# A helical minibinder against a winged helix-turn-helix protein

The starting design was a 68-residue minibinder that laid two helices across its target, a winged helix-turn-helix domain-containing protein from Eubacteriales. All structures and binding effects described here were computed, not measured.

Target sequence: MDSDNGKRLTPSEQALWDTLCDNRGKAVPRGQLLAVVGYPAGINTRTLDVHIQHLRRKMGQEARIETVFRIGYRLAV

Starting binder: SIREQIRRWEAQLANVNLEIRELEEELAQPGLSEKDRAEILDLLRKFKEIRAESERTLRRLFAELAAQ

Predicted complex (target, then binder):
């Protein structure tokens, strides 16, 4: 874990953040992000969007998590 | 299996509860701007809806398990 941001992330947020960082600059499909957080079949897929919203708020505007329409999310360079 | 589904839903419920707890703690901090407060309340509303859905699903799964 990098010590550069000082923020505490929940397990779901940490998994999402790590996945976005590992793929910085590339869109990560919604299905992959859902699998990373371990959401069961039948859950409202909007749940991912709410986790991303909270992650965006925690990391601030400097962590540019972009919505990639109909694909998923990307951490910008 | 029903038991595996229960385990997965319980794990996700625990994650949602952690998000809610953190947001409630943030909401209680002094000096919160109107914009920050609105954002936190919006997130809380959304996570609480997800929690309610998860709890309802778990109740149904437990009932199904008991009927076996």
């Amino acid at each position: 874990m990098d010590s550069d941001n000082g923020k505490r992330l929940t397990p779901s947020e940490q998994a999402l953040w790590d996945t976005l960082c590992d793929n910085r600059g590339k869109a990560v499909p919604r299905g992959q992000l859902l699998a990373v957080v371990g959401y069961p079949a039948g859950i409202n897929t909007r749940t991912l969007d709410v986790h991303i919203q909270h992650l965006r708020r925690k990391m601030g505007q400097e962590a540019r998590i972009e919505t990639v329409f109909r694909i998923g999310y990307r951490l910008a360079v | 299996s029903i038991r595996e589904q229960i385990r997965r839903w319980e794990a996700q419920l625990a994650n949602v509860n952690l998000e809610i707890r953190e947001l409630e703690e943030e909401l209680a901090q002094p000096g919160l701007s109107e914009k920050d407060r609105a954002e936190i309340l919006d997130l809380l509303r959304k996570f609480k809806e997800i929690r309610a859905e998860s709890e309802r699903t778990l109740r149904r799964l437990f009932a199904e398990l008991a009927a076996q």

On the binder's first helix, Glu19 hydrogen-bonded to target Thr10, His51 and His54. From the second, Leu43, Phe47 and Ile50 covered the target helix running from Thr47 to His54. Acidic binder residues paired with target Arg46, Arg57 and Lys58. Each mutant was built on and compared with the current lead, initially this design.

## Glu19 to Asp, Ile50 to Met

The first mutant shortened Glu19 and replaced Ile50, which rested on target Thr47 and Val50. It was predicted to impair binding severely. Met50 kept both contacts, but Asp19, despite pairing with target Lys58, lost Thr10 and His51, probably for lack of reach.

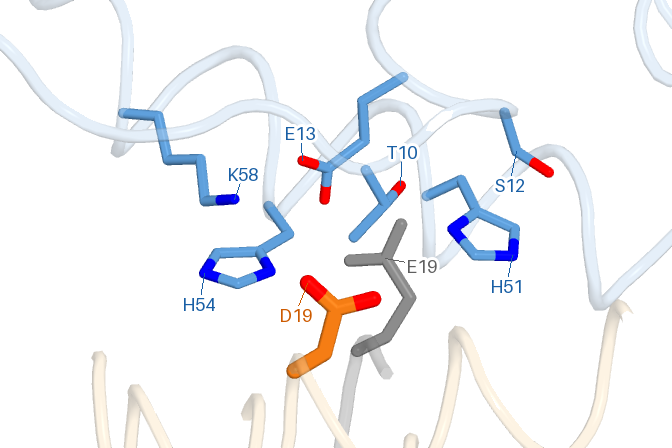
Glu19 to Asp is shown with the old side chain gray, the new one orange, and target residues including Thr10, His51 and His54 blue. The close-ups each come from a single predicted structure, whose polar contacts are dashed; some don't hold up in repeat predictions, and the text doesn't count them.

## Leu18 to Ile, Glu26 to Asp

Leu18 grazed target Thr10 and Pro11, while Glu26 formed a salt bridge with target Arg57. The replacements were predicted to be advantageous, and this mutant became the current lead. Ile18 packed against both neighbours, Asp26 kept the bridge, and binder Gln12 gained a hydrogen bond to target Thr47. Closer packing may explain the gain, although neither replacement was tested alone.

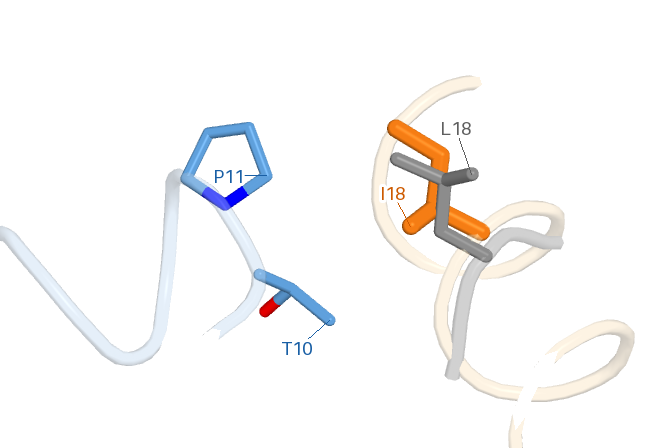
Leu18 to Ile is shown beside target Thr10 and Pro11.

## Asp42 to Leu, Glu49 to Asp

On the second helix, Asp42 hydrogen-bonded to target Gln53 and Glu49 paired with target Arg46. By the model, the mutant was far less likely to bind. Both interactions disappeared, presumably because leucine's side chain cannot hydrogen-bond and aspartate fell short.

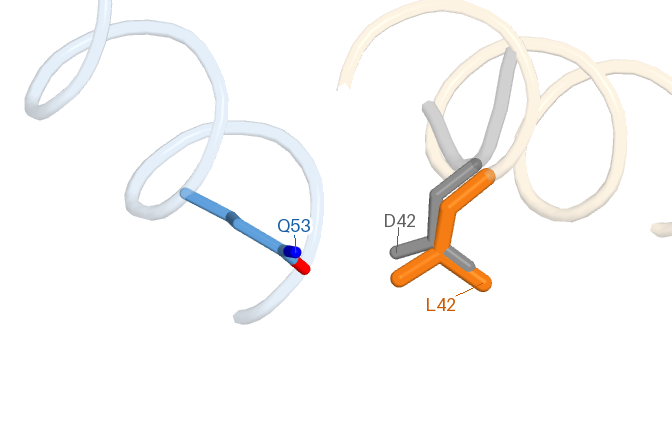
Asp42 to Leu appears opposite target Gln53.

## Gln12 to Phe, Leu43 to Ser

Gln12 touched target Tyr39 and Thr47, and Leu43 lay against target Gln53 and His54. This pair was predicted to be very damaging. No reliable bound arrangement emerged, perhaps because a hydrogen-bonding amide and a nonpolar contact were removed together.

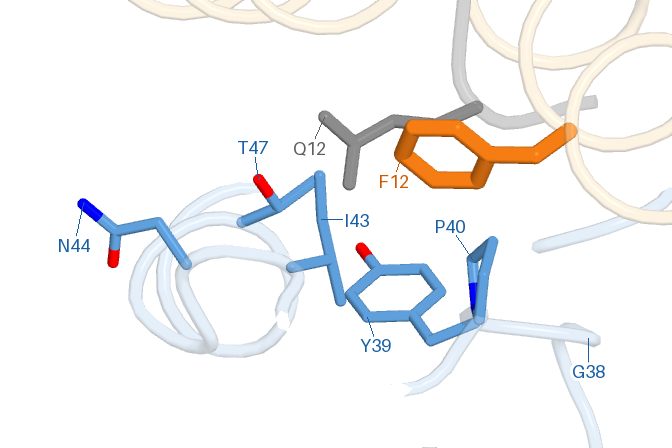
Gln12 to Phe is drawn near target Tyr39, Ile43 and Thr47.

## Trp9 to Phe, Phe47 to Lys

Trp9 rested on target Pro40, while Phe47 covered target Val50, His51 and His54. Binding was predicted to suffer greatly, and the binder could not be placed with confidence. Burying a charge where a ring had packed was a plausible cost.

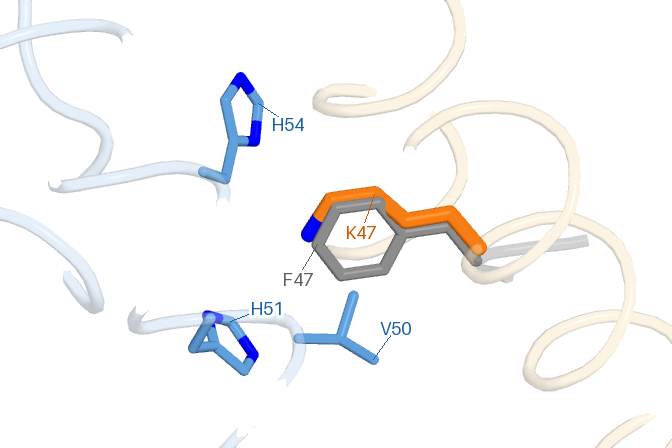
Phe47 to Lys is shown with target Val50, His51 and His54.

## Leu43 to Asp, Phe47 to Arg

These second-helix neighbours both contacted target His54. Replacing them was predicted to be highly harmful. The binder's position became uncertain, as might be expected when charged groups, which prefer water, occupy a nonpolar contact surface.

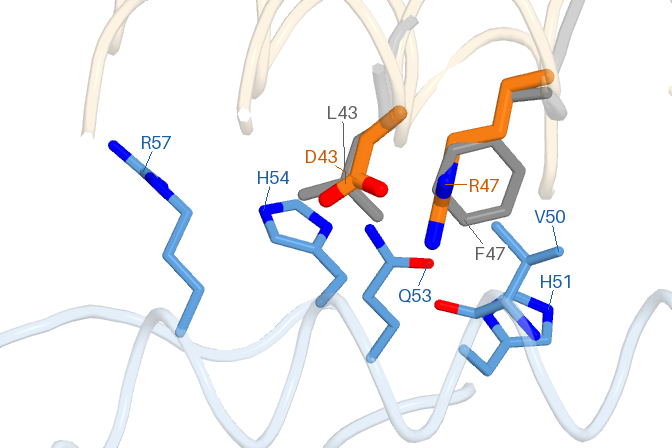
Leu43 to Asp and Phe47 to Arg are overlaid on the earlier pose near target Val50, Gln53 and His54.

## Glu22 to Tyr, Leu23 to His

Glu22 paired with target Lys58, and Leu23 leaned on target His54. The model made this mutant much less likely to bind and gave no dependable complex. Losing the acid, the aliphatic contact or both may have been responsible.

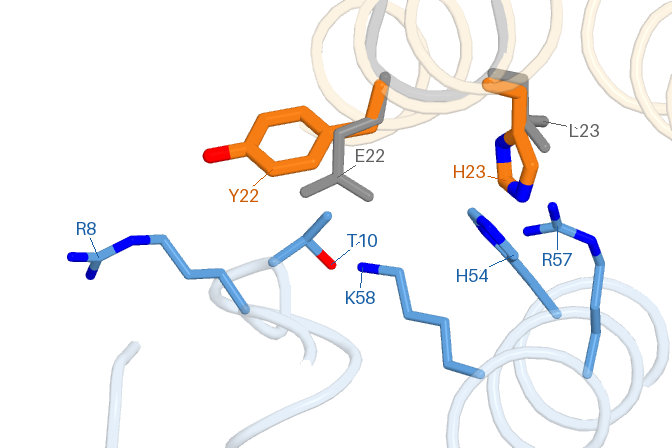
Glu22 to Tyr and Leu23 to His are overlaid on the earlier pose beside target His54 and Lys58.

## Glu22 to Arg, Asp42 to Glu

These replacements reversed the charge facing target Lys58 and lengthened the acid bonded to target Gln53. They were predicted to impair binding. Arg22 reached the backbone of target Arg8 but sat near Lys58, probably meeting repulsion, while Glu42 lost the hydrogen bond.

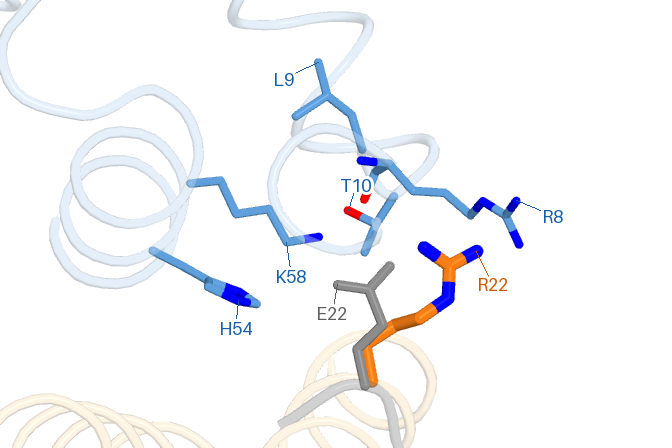
Glu22 to Arg appears among target Arg8, Thr10 and Lys58.

## Glu39 to Tyr, Ile50 to Asn

In the current lead, Glu39 only brushed target Arg57, whereas Ile50 packed against target Thr47 and Val50. The prediction was strongly unfavorable, with no trustworthy pose. A polar amide may have been a poor partner for the valine.

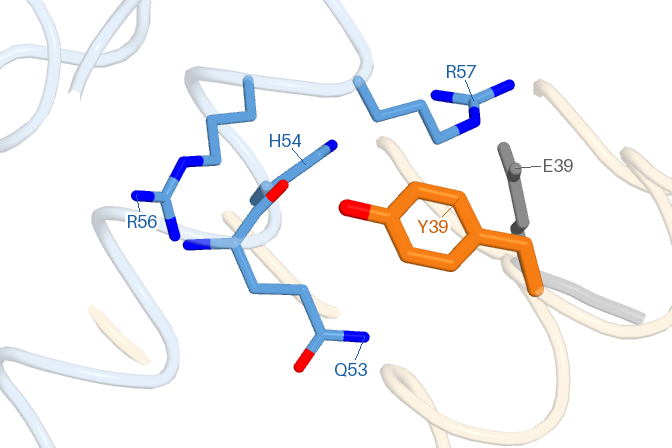
Glu39 to Tyr is overlaid on the earlier pose near target Gln53 and Arg57.

## Leu23 to Gly, Glu53 to Gln

Leu23 touched target His54, and binder Glu53 engaged target Asn44 and Arg46. The mutant was far less likely to bind, by the model. Gly23 made no lasting contact, and neutral Gln53 lost both the salt bridge and the hydrogen bond. Glycine may also have loosened the helix.

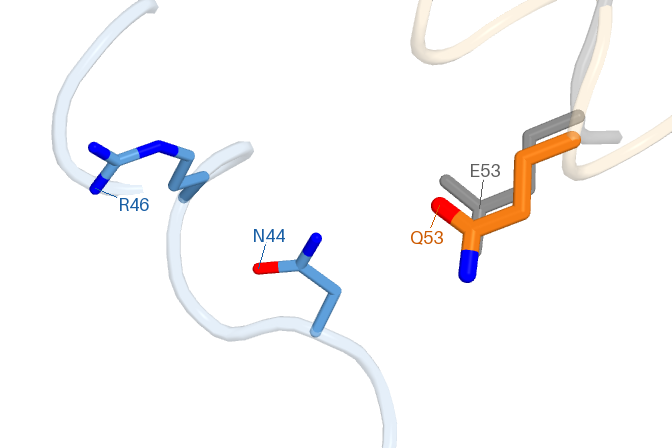
Glu53 to Gln is drawn with target Asn44 and Arg46.

## Glu19 to Lys, Asp42 to Leu

Both acids made hydrogen bonds, Glu19 to target Thr10, His51 and His54, and Asp42 to target Gln53. Their replacement was predicted to be severely damaging. No convincing complex formed, possibly because neither new side chain could accept such bonds.

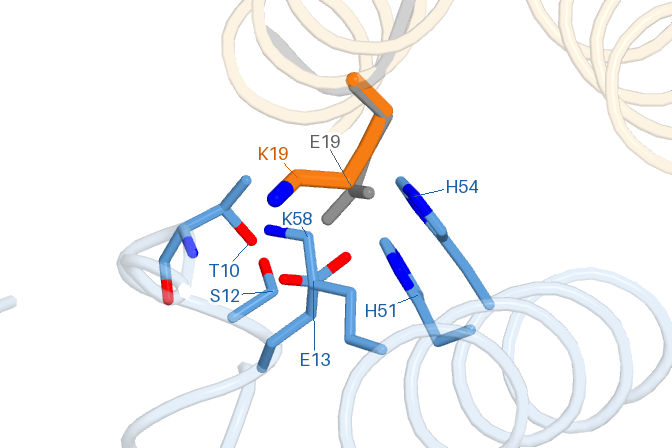
Glu19 to Lys is overlaid on the earlier pose by target Thr10, His51 and His54.

## Gln12 to Tyr, Asp26 to Trp

Aromatic rings replaced the first-helix partners of target Thr47 and Arg57. This was predicted to impair binding greatly. The pose was unresolved, but added bulk and the loss of a charge pair were possible causes.

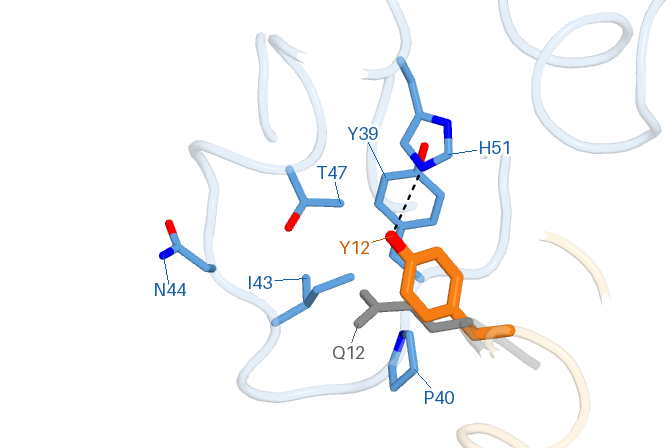
Gln12 to Tyr is shown near target Tyr39, Thr47 and His51.

## Ala11 to Leu, Asn15 to Tyr

Ala11 scarcely reached target Tyr39, and Asn15 hydrogen-bonded to target Ser12. The replacements were predicted to be harmful. Leu11 found no stable partner, while Tyr15 packed against target Val37 and Tyr39. That packing apparently did not repay the loss of the Ser12 bond and of binder Gln12's bond to target Thr47.

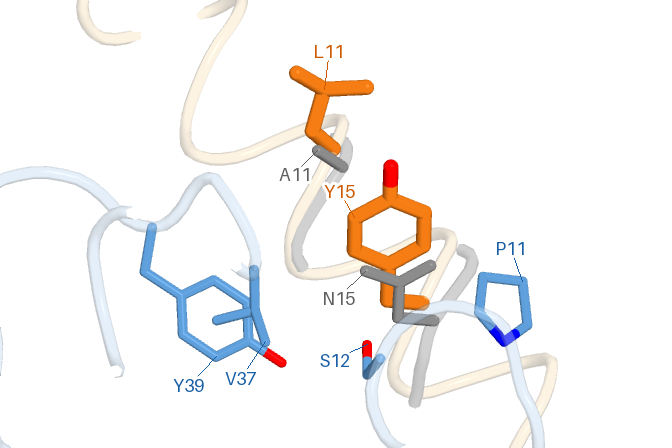
Ala11 to Leu and Asn15 to Tyr appear with target Ser12, Val37 and Tyr39.

## Trp9 to Phe, Leu23 to Pro

Trp9 and Leu23 contacted target Pro40 and His54, respectively. Binding became much less likely in the model, which settled on no clear placement. Proline, lacking a backbone amide hydrogen, may have disrupted the first helix.

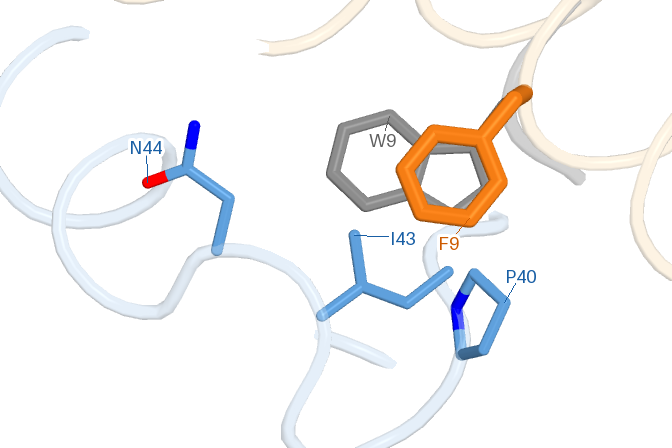
Trp9 to Phe is drawn beside target Pro40, Ile43 and Asn44.

## Glu19 to Asn, Leu23 to Asn

Two first-helix residues touching target His54 became small amides. The change was predicted to be very harmful. Asn23 hydrogen-bonded to that histidine, but Asn19 retained none of glutamate's hydrogen bonds, and binder Gln12 lost target Thr47. The new bonds, including one from binder Asn15 to target Thr10, seemed insufficient compensation.

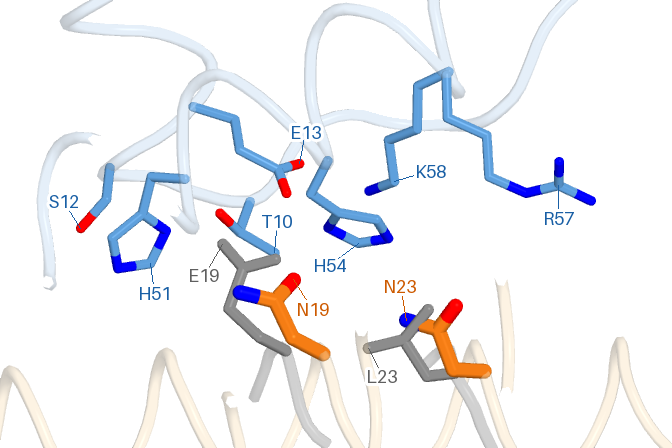
Glu19 to Asn and Leu23 to Asn are shown with target Thr10, His51 and His54.

## Arg8 to Gln, Glu22 to Asp

Binder Arg8 lay on target Pro40, and Glu22 paired with target Lys58. These replacements were predicted to improve binding, and both passed into the current lead. Gln8 kept the proline contact, while Asp22 kept the salt bridge and added packing against target Thr10. Some packing at target Pro11 and Ser12 was lost, so the contacts did not fully explain the gain, and neither replacement could be credited alone.

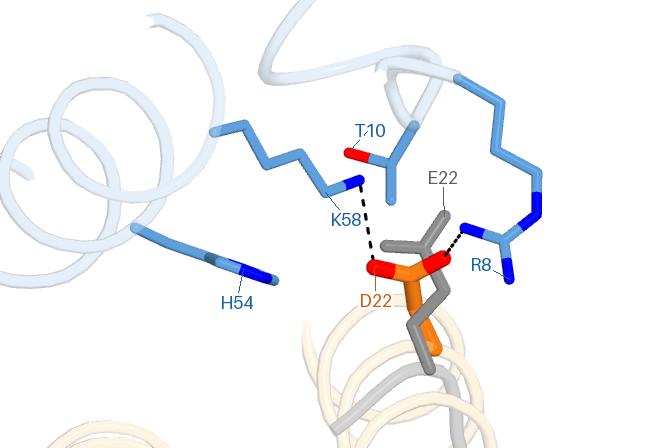
Glu22 to Asp appears near target Thr10 and Lys58.

## Leu43 to Phe, Ile50 to Phe

Leu43 now touched target Gln53, His54 and Arg57, and Ile50 still met target Thr47 and Val50. Enlarging both was predicted to be highly damaging. The rings made contact, but binder Asp42 and Lys46 lost their hydrogen bonds to target Gln53, suggesting that the bulk disturbed the second helix's fit.

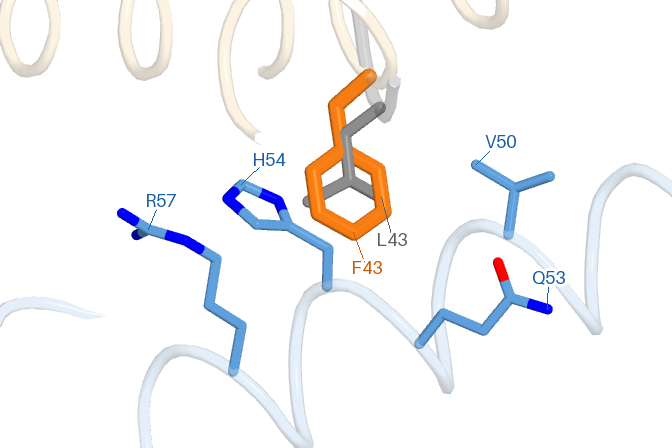
Leu43 to Phe is drawn against target Val50, Gln53, His54 and Arg57.

## Leu23 to Phe, Glu39 to Arg

Leu23 rested on target His54, and Glu39 on target Arg57. By the model, this mutant was far less likely to bind, and its placement was unreliable. Crowding at the histidine or repulsion between arginines could have contributed.

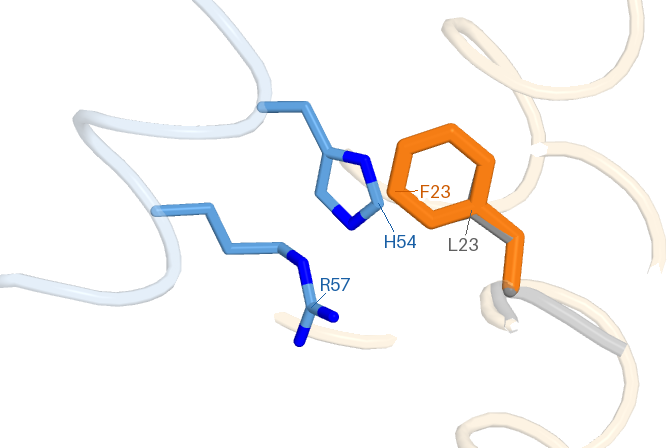
Leu23 to Phe is overlaid on the earlier pose beside target His54 and Arg57.

## Glu19 to Asn, Ile50 to His

Glu19 bridged target Thr10 and His54, while Ile50 covered target Thr47 and Val50. The pair was predicted to impair binding sharply. Asn19 held only His54, and His50 hydrogen-bonded to Thr47 but left Val50. The salt bridge from binder Glu49 to target Arg46 also vanished. Shorter reach and poorer nonpolar packing were likely causes.

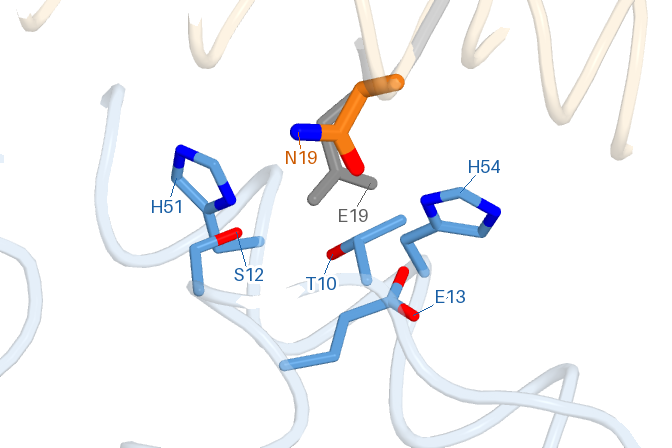
Glu19 to Asn is shown among target Thr10, His51 and His54.

## The final design and what the target favors

The best design carried Arg8 to Gln, Leu18 to Ile, Glu22 to Asp and Glu26 to Asp. By the model, it was far more likely to bind than the starting design, and its interface was confidently predicted.

Final binder: SIREQIRQWEAQLANVNIEIRDLEEDLAQPGLSEKDRAEILDLLRKFKEIRAESERTLRRLFAELAAQ

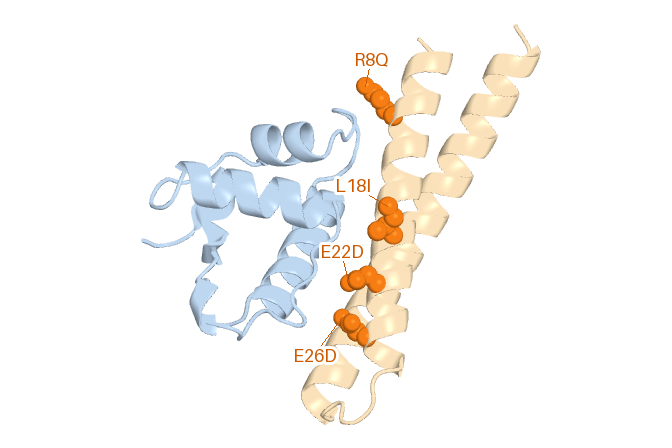
The final complex is shown with the target pale blue, the binder pale orange and the side chains that differ from the start as orange spheres.

Because replacements came in pairs, preferences at single positions remain inferences. The predictions favor a nonpolar centre of binder Leu23, Leu43, Phe47 and Ile50 over the target surface around Val50 and His54, with a full-length glutamate at binder position 19 spanning target Thr10 and His54.

Around that centre, they favor binder acids facing the target's basic residues: Asp22 at Lys58, Asp26 at Arg57, and Glu49 and Glu53 at Arg46. Compact polar groups suit binder positions 12, 15 and 42, near target Tyr39, Ser12 and Gln53, respectively, while binder Ile18 adds packing at target Thr10.

The predictions disfavor charged, polar or larger side chains in the nonpolar centre, glycine or proline at binder position 23, and bulky groups in place of hydrogen-bonding ones. The predicted gains came from modest changes at the rim that preserved its salt bridges and left the centre intact.